The target is a ricin B-type lectin domain from the agglutinin of the castor bean, Ricinus communis. Its site is built mostly from strands and loops, mixing hydrophobic side chains with polar and charged ones.

Target sequence: TQPFVTTIVGLYGMCLQANSGKVWLEDCTSEKAEQQWALYADGSIRPQQNRDNCLTTDANIKGTVVKILSCGPASSGQRWMFKNDGTILNLYNGLVLDVRRSDPSLKQIIVHPFHGNLNQIWLPL

The binder is an antibody Fv, which starts as: VH: QVQLQQSGPRLVRPSQTLSLTCAISGDSSNPRRYAWSWIRQSPSRGLEWLGRTRNLRSPTNDYAVSVKSRITVNPDTSRNQFTLQLNSVTPEDTALYYCARQDLFGGGTAFDYWGQGTLVTVSS VL: QSALTQPASVSGSPGQSITISCTGTSSDDEYYNFVSWYQQHPDKAPKVLLYDVSRRPSGVSSRFSGSKSGNTASLTISGLQAEDQADYHCSSGGSNGQIVFGGGTKLTVL

Folding the sequences together gives this model.
Amino acid sequence: TQPFVTTIVGLYGMCLQANSGKVWLEDCTSEKAEQQWALYADGSIRPQQNRDNCLTTDANIKGTVVKILSCGPASSGQRWMFKNDGTILNLYNGLVLDVRRSDPSLKQIIVHPFHGNLNQIWLPL
Amino acid sequence: QVQLQQSGPRLVRPSQTLSLTCAISGDSSNPRRYAWSWIRQSPSRGLEWLGRTRNLRSPTNDYAVSVKSRITVNPDTSRNQFTLQLNSVTPEDTALYYCARQDLFGGGTAFDYWGQGTLVTVSS
Amino acid sequence: QSALTQPASVSGSPGQSITISCTGTSSDDEYYNFVSWYQQHPDKAPKVLLYDVSRRPSGVSSRFSGSKSGNTASLTISGLQAEDQADYHCSSGGSNGQIVFGGGTKLTVL
């Protein structure tokens, strides 16, 4: 089946953006290609501009910065679940997507243990 | 612009269920963006968050540990309102009850709009 | 979740600056930066003064400022005015989606 293409809105109403292998929150801009994500049934989250690349955490340590790498096997930290509580859970390390220090200006998205504050809440639109 | 209007009984007997309603009116352009809470205030305990409902991806409720076994917060989207049910009340539940809104994407845990308050007395 | 401790009362004279503390907030930079402050006049609902430690909503005077160091958040009111006489409450986000309030501080303007 075809992936679901969406923007992903997070803290302060900003949009998840990918460029040059990095991921951060940026002010939402209508129809901006860098802010579009393809959500695949296998749990991968891929930049719409390059569907061979996957949102990745490559370590099982809180605070690891998430990045975009070539998509690999299921054990490669590239499978995510959009939970009903608003979090995006990494299926292999049990950590959730998190805006580092609740400060989008740092341009760092990390994985972190769940606590449910707003820097861990995401909405596909 | 947004207004929260509360209603419900002001006197409840011990062991009964306290029920309050909060009606939402005004400009709310994206309802999934907000969470809706009940907060109470008493002289002995100050402000106390009780619980909330939100519908970010599906209906989700969060409740304060102190009341978790007795509380239900119910959304009613068809009437643009939400309710509090607190079971098995005692005189310690006597308080001024507020409903309040939280903007999940606009300002952290802040409650930016509050209802007018309803003083509920629990007494035999 | 930890209780938030505020002084029961503070006082100041018109024109002075005063500070109200809120202790017990998390020192973990990763998730406990969501401290809010509320002003409450008698018989009124609380009104948000600050959120996310130091951010001011539109319409709130710049005389109100906030900071956080370690597990203590602070509200500072400069240029104290008679209208500032009110109760002040802090709140913080907690674990597992909890929200916690401080016990409140009564400000008296002398």

All structures and binding outcomes here are computed, and none is measured. Binder residues carry H: for the heavy chain or L: for the light, target residues have no prefix, and numbering is sequential along each chain. Each design is compared with the template, the best design so far.

Suppose someone swaps in H:p.Ala35Met and H:p.Thr109Asn. Is that an upgrade for binding? Yes, a predicted upgrade. In CDR-H1, H:Ala35 has no lasting contact, whereas the longer, hydrophobic methionine reaches Leu118. In CDR-H3, H:Thr109 only grazes Asn117, while the asparagine hydrogen-bonds to it and to the Leu118 backbone. Nearby, H:Leu104 gains a backbone hydrogen bond with Tyr12. Either mutation could be responsible, and both enter the template.

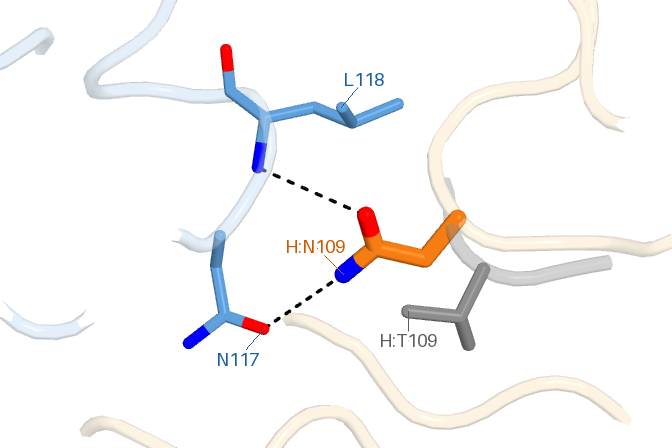
H:p.Thr109Asn beside Asn117 and Leu118, with the old side chain gray, the new one orange and target residues blue. In every panel, a dashed line is a polar contact in that particular model; a bond that most other predictions lack is treated as absent in the text.

Do H:p.Arg57Tyr, H:p.Ser58Thr and H:p.Asn109Leu make a better, worse or equivalent binder? A far worse one, by prediction. In CDR-H2, H:Arg57 lies against Phe82 and hydrogen-bonds to the backbone of Lys83, Gly86, Thr87 and Trp122. Neither the tyrosine nor the neighboring threonine holds a contact. H:Leu109 meets Leu118, but its side chain cannot hydrogen-bond, and the binder shifts. The lost polar contacts probably contribute.

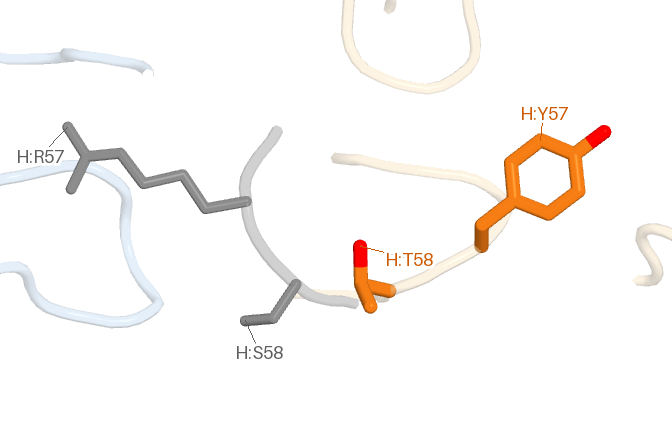
H:p.Arg57Tyr and H:p.Ser58Thr, with the old binder overlaid on the new pose and no target residue near enough to draw.

Relative to the template, should H:p.Arg57Gly, L:p.Phe34Ser and L:p.Gly94Asp raise or lower binding? Lower it, the model predicts. Glycine gives up all of H:Arg57's contacts. In CDR-L1, serine trades L:Phe34's broad aromatic packing for hydrogen bonds to Ser102 and Asn117. In CDR-L3, L:Gly94's backbone bond to Asn117 disappears, as do neighboring backbone bonds to His115.

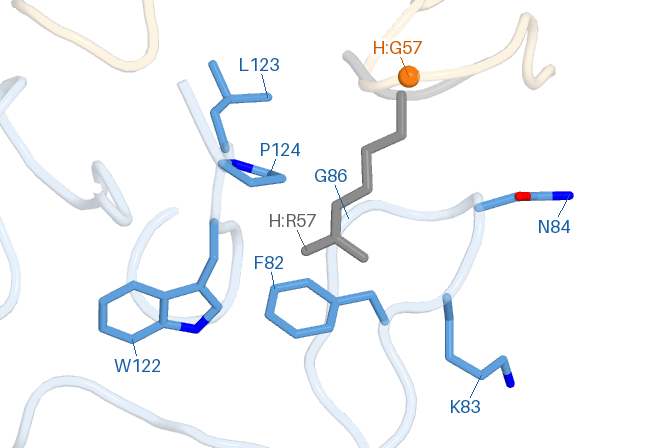
H:p.Arg57Gly near Phe82, Lys83, Gly86 and Trp122.

How do L:p.Glu30Ala, L:p.Tyr31Thr and L:p.Gly94His rate as a change to binding? Very harmful, in the prediction. In the template, L:Glu30 skims His112 and His115, L:Tyr31 rests on His115, and L:Gly94 bonds to Asn117. The mutant cannot be placed reliably, so its contacts are unknown, though histidine may be too bulky for the glycine's place.

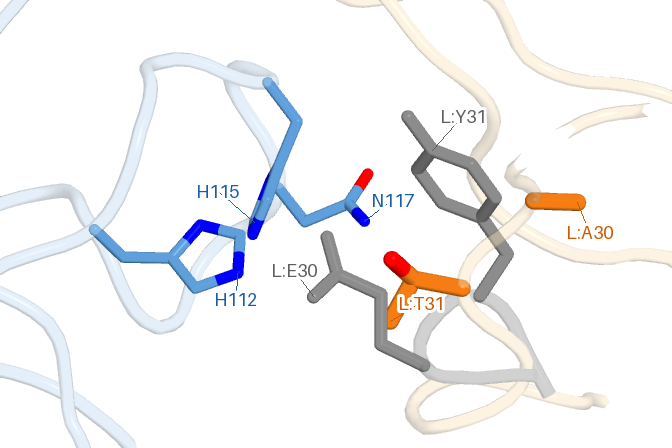
L:p.Tyr31Thr and L:p.Glu30Ala near His112, His115 and Asn117.

Suppose L:p.Glu30Asp goes in alone. Is that an upgrade? No, a predicted downgrade. The shorter acid keeps the charge and settles against His112, which glutamate only brushes. Elsewhere, H:Arg57 loses Phe82 and its bonds to the Lys83 and Gly86 backbone. The local contacts do not explain the decline, but those distant losses may.

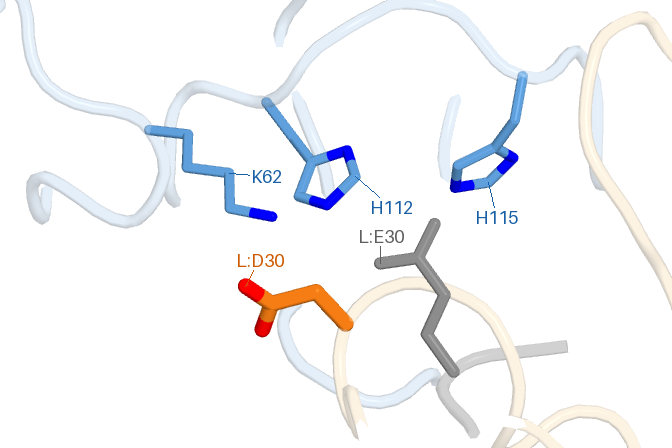
L:p.Glu30Asp with Lys62, His112 and His115.

With L:p.Asp52Val and L:p.Gly94Asn, is the binder better, worse or equivalent? Far worse, as modelled. In CDR-L2, L:Asp52 hydrogen-bonds to Tyr12, while nonpolar valine can only lean on it. L:Asn94 loses the glycine's backbone bond to Asn117. H:Leu104's bond with Tyr12 and L:Tyr51's packing there also go, suggesting a poorer fit at both Tyr12 and Asn117.

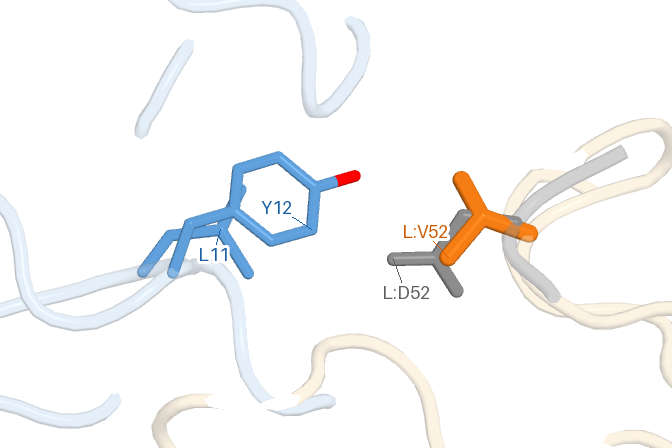
L:p.Asp52Val beside Leu11 and Tyr12.

Are H:p.Arg57Met and L:p.Ser95His expected to raise or lower the template's binding? Lower it, the prediction says. Methionine lies against Lys83, Asn84 and Pro124 but lacks arginine's hydrogen-bond donors. L:His95, like the serine, hardly reaches His115. CDR-H3 also loses contacts with Tyr12, Asn117 and Leu118, so the cost may be spread across the interface.

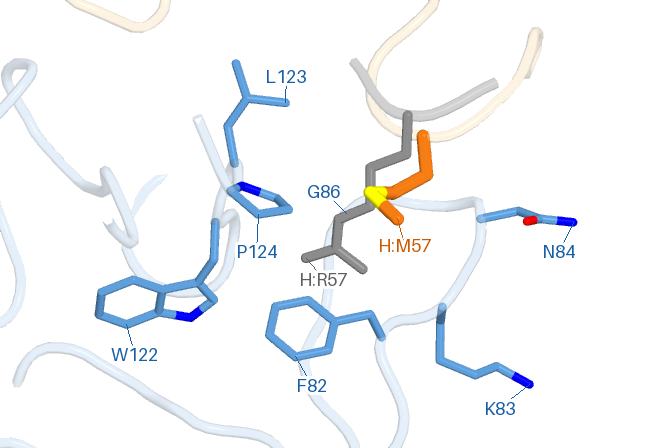
H:p.Arg57Met among Phe82, Lys83, Asn84 and Pro124.

How does a design with L:p.Asn33Glu, L:p.Arg55Trp and L:p.Gly93Gln rate? The change is predicted to be very harmful. In the template, L:Asn33 contacts Arg101, L:Arg55 hydrogen-bonds to Tyr12, and L:Gly93 sits at the edge of Asn117. No dependable arrangement emerges for the mutant, so contacts cannot show which mutation matters.

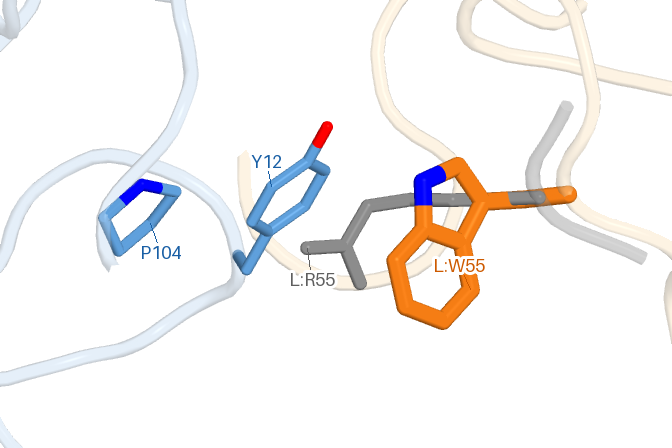
L:p.Arg55Trp with Tyr12 and Pro104.

Suppose someone introduces H:p.Leu104Ile and L:p.Phe34Tyr. Is that an upgrade? No, the model calls it a wash. Tyrosine keeps the ring's packing and adds hydrogen bonds to His115 and Asn119. Isoleucine, branched closer to the backbone, keeps Leu118 and Leu123 but loses Ile121 and the backbone bond with Tyr12. Gains and losses may cancel, and the template stays.

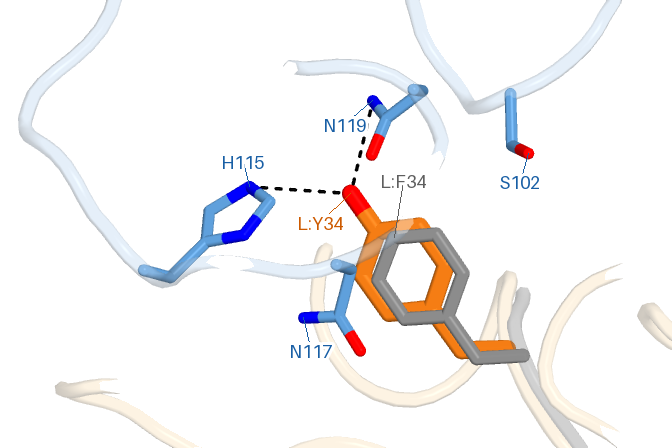
L:p.Phe34Tyr among Ser102, His115, Asn117 and Asn119.

Consider H:p.Ser58Thr, L:p.Phe34Ser and L:p.Gly93Gln: better binder, worse or equivalent? Worse, by computation. Threonine fits against Asn84, and glutamine hydrogen-bonds to His115 and Asn117, but the small serine retains almost none of L:Phe34's packing. The binder shifts, and H:Arg57 loses its hold on Phe82 and Lys83. The new contacts apparently do not compensate.

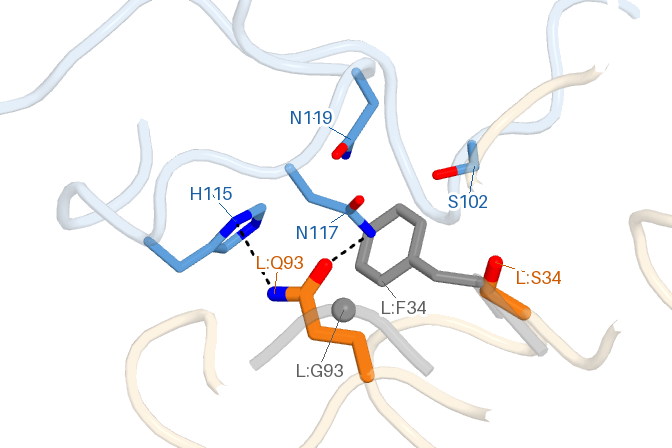
L:p.Phe34Ser and L:p.Gly93Gln near Ser102, His115, Asn117 and Asn119.

Against the template, should L:p.Glu30Asp, L:p.Tyr31Asp and L:p.Gly97Asn raise or lower binding? Raise it, the model predicts. L:Asp30 now forms a salt bridge with Arg100 and a backbone bond with Arg101. L:Asp31 keeps the tyrosine's contact with His115 and adds hydrogen bonds to it and Asn119, despite the like charge of nearby Asp98. L:Asn97 preserves the backbone bond with His115 and reaches Phe114. Since L:p.Glu30Asp alone fares worse, the gain seems to need one or both companions. All three enter the template.

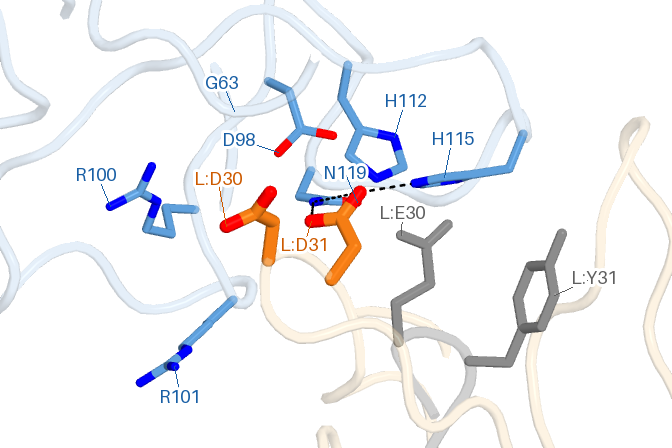
L:p.Tyr31Asp and L:p.Glu30Asp near Asp98, Arg100, Arg101, His115 and Asn119, with the old binder overlaid on the new pose.

How does H:p.Gln102Thr rate for binding? Neutral, in the prediction. This CDR-H3 glutamine has no persistent target contact, and the shorter threonine only grazes Leu118, so little seems to be at stake. The mutation is not kept.

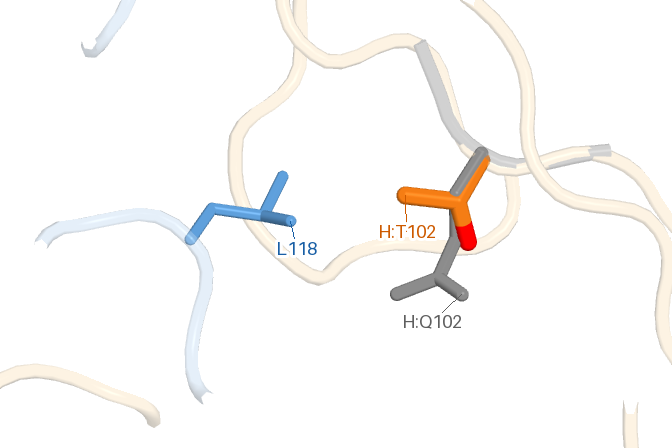
H:p.Gln102Thr beside Leu118.

Suppose H:p.Met35Lys, H:p.Arg54Lys and H:p.Leu104Trp go in together. Is that an upgrade? No, a large predicted downgrade. In the template, H:Met35 and H:Leu104 share Leu118, and H:Arg54 contacts Asp85. The model finds no trustworthy placement for the mutant. A charge or a bulky ring could plausibly disrupt the hydrophobic packing around Leu118.

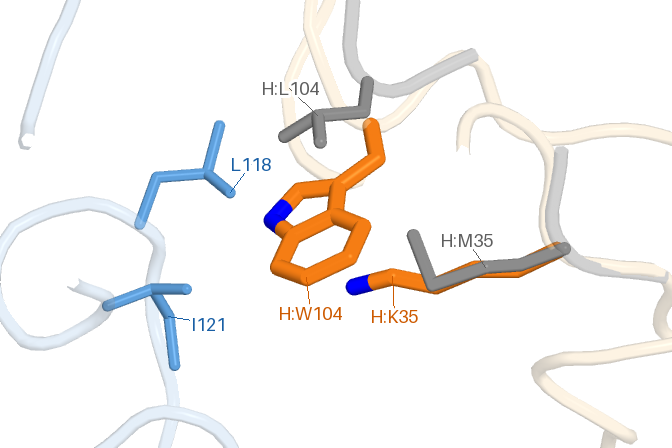
H:p.Leu104Trp and H:p.Met35Lys near Leu118 and Ile121, with the old binder overlaid on the new pose.

Take H:p.Arg54Lys by itself: better, worse or equivalent? Slightly better, as modelled. The CDR-H2 arginine lies against Asp85 and bonds to its backbone, whereas lysine keeps the charge but scarcely meets it. The contacts do not explain the gain. The mutation joins the template, and suspicion for the preceding design falls on its other two mutations.

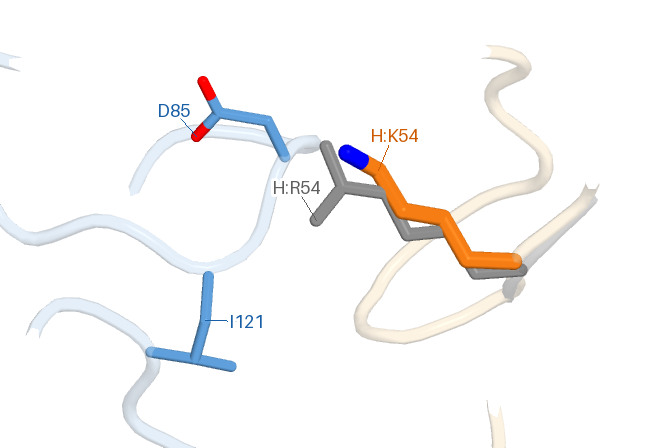
H:p.Arg54Lys with Asp85 and Ile121.

Should H:p.Met35Leu, H:p.Phe105Ile and L:p.Asp52Gln raise or lower binding relative to the template? Lower it sharply, by prediction. They alter the methionine on Leu118, the CDR-H3 ring covering Val9, Gly13 and Leu123, and the acid bonded to Tyr12. The mutant's position is too uncertain to reveal new contacts or single out a cause.

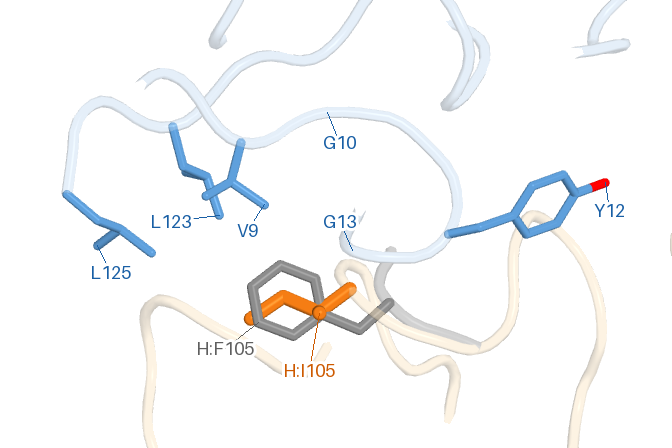
H:p.Phe105Ile near Val9, Tyr12, Gly13 and Leu123.

How do H:p.Thr60Tyr, L:p.Arg55Val and L:p.Gly94Thr rate? Very harmful, the model suggests. H:Thr60 only skirts Asn84, but L:Arg55 hydrogen-bonds to Tyr12 and forms a salt bridge with Asp103, neither of which a valine side chain can do. Threonine may also restrict the backbone that L:Gly94 offers Asn117. Without a reliable mutant complex, these remain inferences.

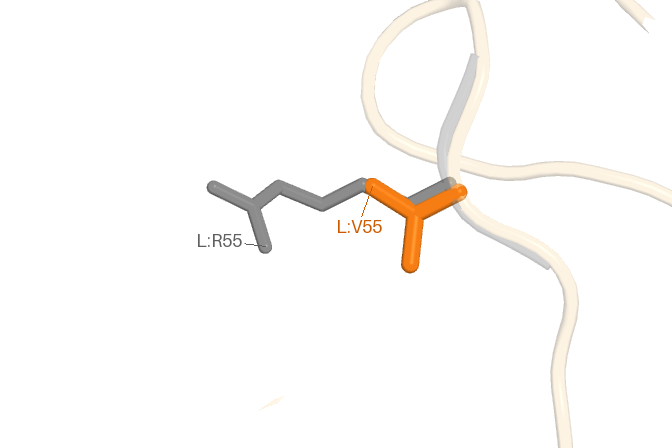
L:p.Arg55Val, with the old binder overlaid on the new pose and no target residue within drawing range.

Suppose someone swaps in H:p.Arg33Phe. Is that an upgrade? No, more of a wash in the model. The CDR-H1 arginine merely brushes Leu123, while phenylalanine nestles against Leu123 and Leu125. However, H:Met35 leaves Leu118 and H:Arg57 loses bonds to Lys83 and Gly86, perhaps offsetting the hydrophobic gain. The template is unchanged.

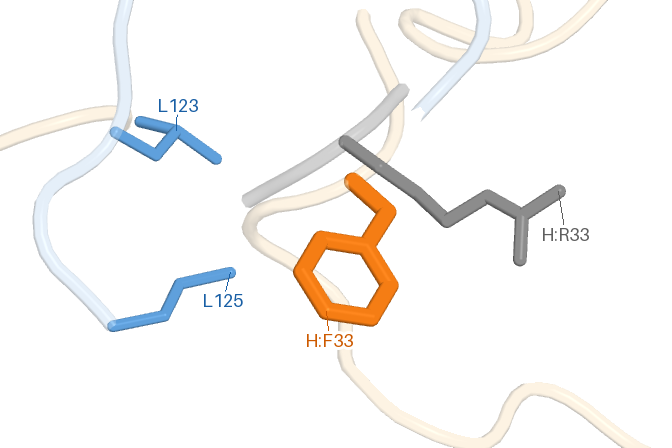
H:p.Arg33Phe beside Leu123 and Leu125.

Do H:p.Phe105Lys and L:p.Asn33Asp give a better, worse or equivalent binder? Far worse, as computed. Aspartate looks compatible with Arg101, which L:Asn33 contacts, but lysine brings a charge to the nonpolar surface under H:Phe105. That mismatch is the likelier cause, although there is no credible bound structure to confirm it.

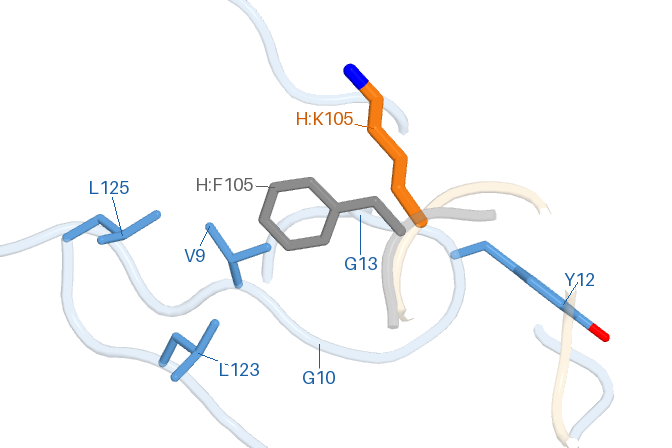
H:p.Phe105Lys near Val9, Gly13, Leu123 and Leu125.

Compared with the template, should H:p.Arg57Met and L:p.Phe34Glu raise or lower binding? Neither; predicted binding stays about the same. Methionine again exchanges arginine's hydrogen bonds for packing against Lys83, Asn84 and Pro124. Glutamate gives up the ring's contact with His115 but stays against Asn117 and hydrogen-bonds to Ser102 and Asn119, which may compensate. Neither original residue appears indispensable, but neither mutation is kept.

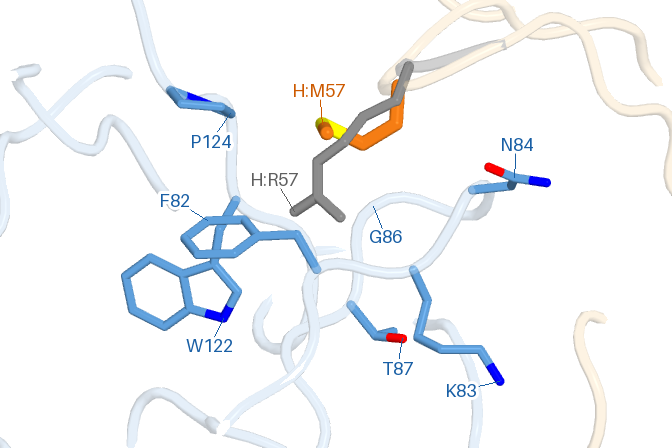
H:p.Arg57Met with Phe82, Lys83, Asn84, Trp122 and Pro124.

The best design overall carries H:p.Ala35Met, H:p.Arg54Lys, H:p.Thr109Asn, L:p.Glu30Asp, L:p.Tyr31Asp and L:p.Gly97Asn. It is predicted to bind far better than the start, with a confidently modelled interface.

Its sequence is: VH: QVQLQQSGPRLVRPSQTLSLTCAISGDSSNPRRYMWSWIRQSPSRGLEWLGRTKNLRSPTNDYAVSVKSRITVNPDTSRNQFTLQLNSVTPEDTALYYCARQDLFGGGNAFDYWGQGTLVTVSS VL: QSALTQPASVSGSPGQSITISCTGTSSDDDDYNFVSWYQQHPDKAPKVLLYDVSRRPSGVSSRFSGSKSGNTASLTISGLQAEDQADYHCSSGGSNNQIVFGGGTKLTVL

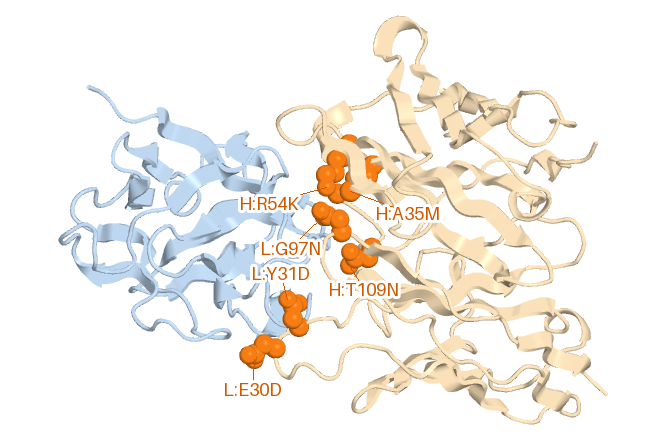
The whole final complex, with the target pale blue, the binder pale orange and side chains that differ from the start as orange spheres.

On the heavy chain, the predictions favor hydrophobic side chains against Val9, Leu118, Ile121 and Leu123, supplied by H:Met35, H:Leu104 and H:Phe105, with the amide of H:Asn109 bonding to the Leu118 backbone. H:Arg57 suits the exposed backbone around Lys83 and Gly86, though methionine is tolerated in one combination.

On the light chain, they favor polar partners: short acids at L:Asp30 and L:Asp31, introduced together with L:Asn97, facing Arg100, His115 and Asn119, and L:Asp52 and L:Arg55 bonding to Tyr12. The place of L:Phe34 accepts an aromatic ring or, in one pairing, glutamate, while both designs with serine fare worse.

They disfavor designs that put lysine on the hydrophobic patch, remove the H:Phe105 ring, replace the polar partners of Tyr12, or enlarge L:Gly93 or L:Gly94. Those warnings all come from combined mutations, so the share of each remains uncertain.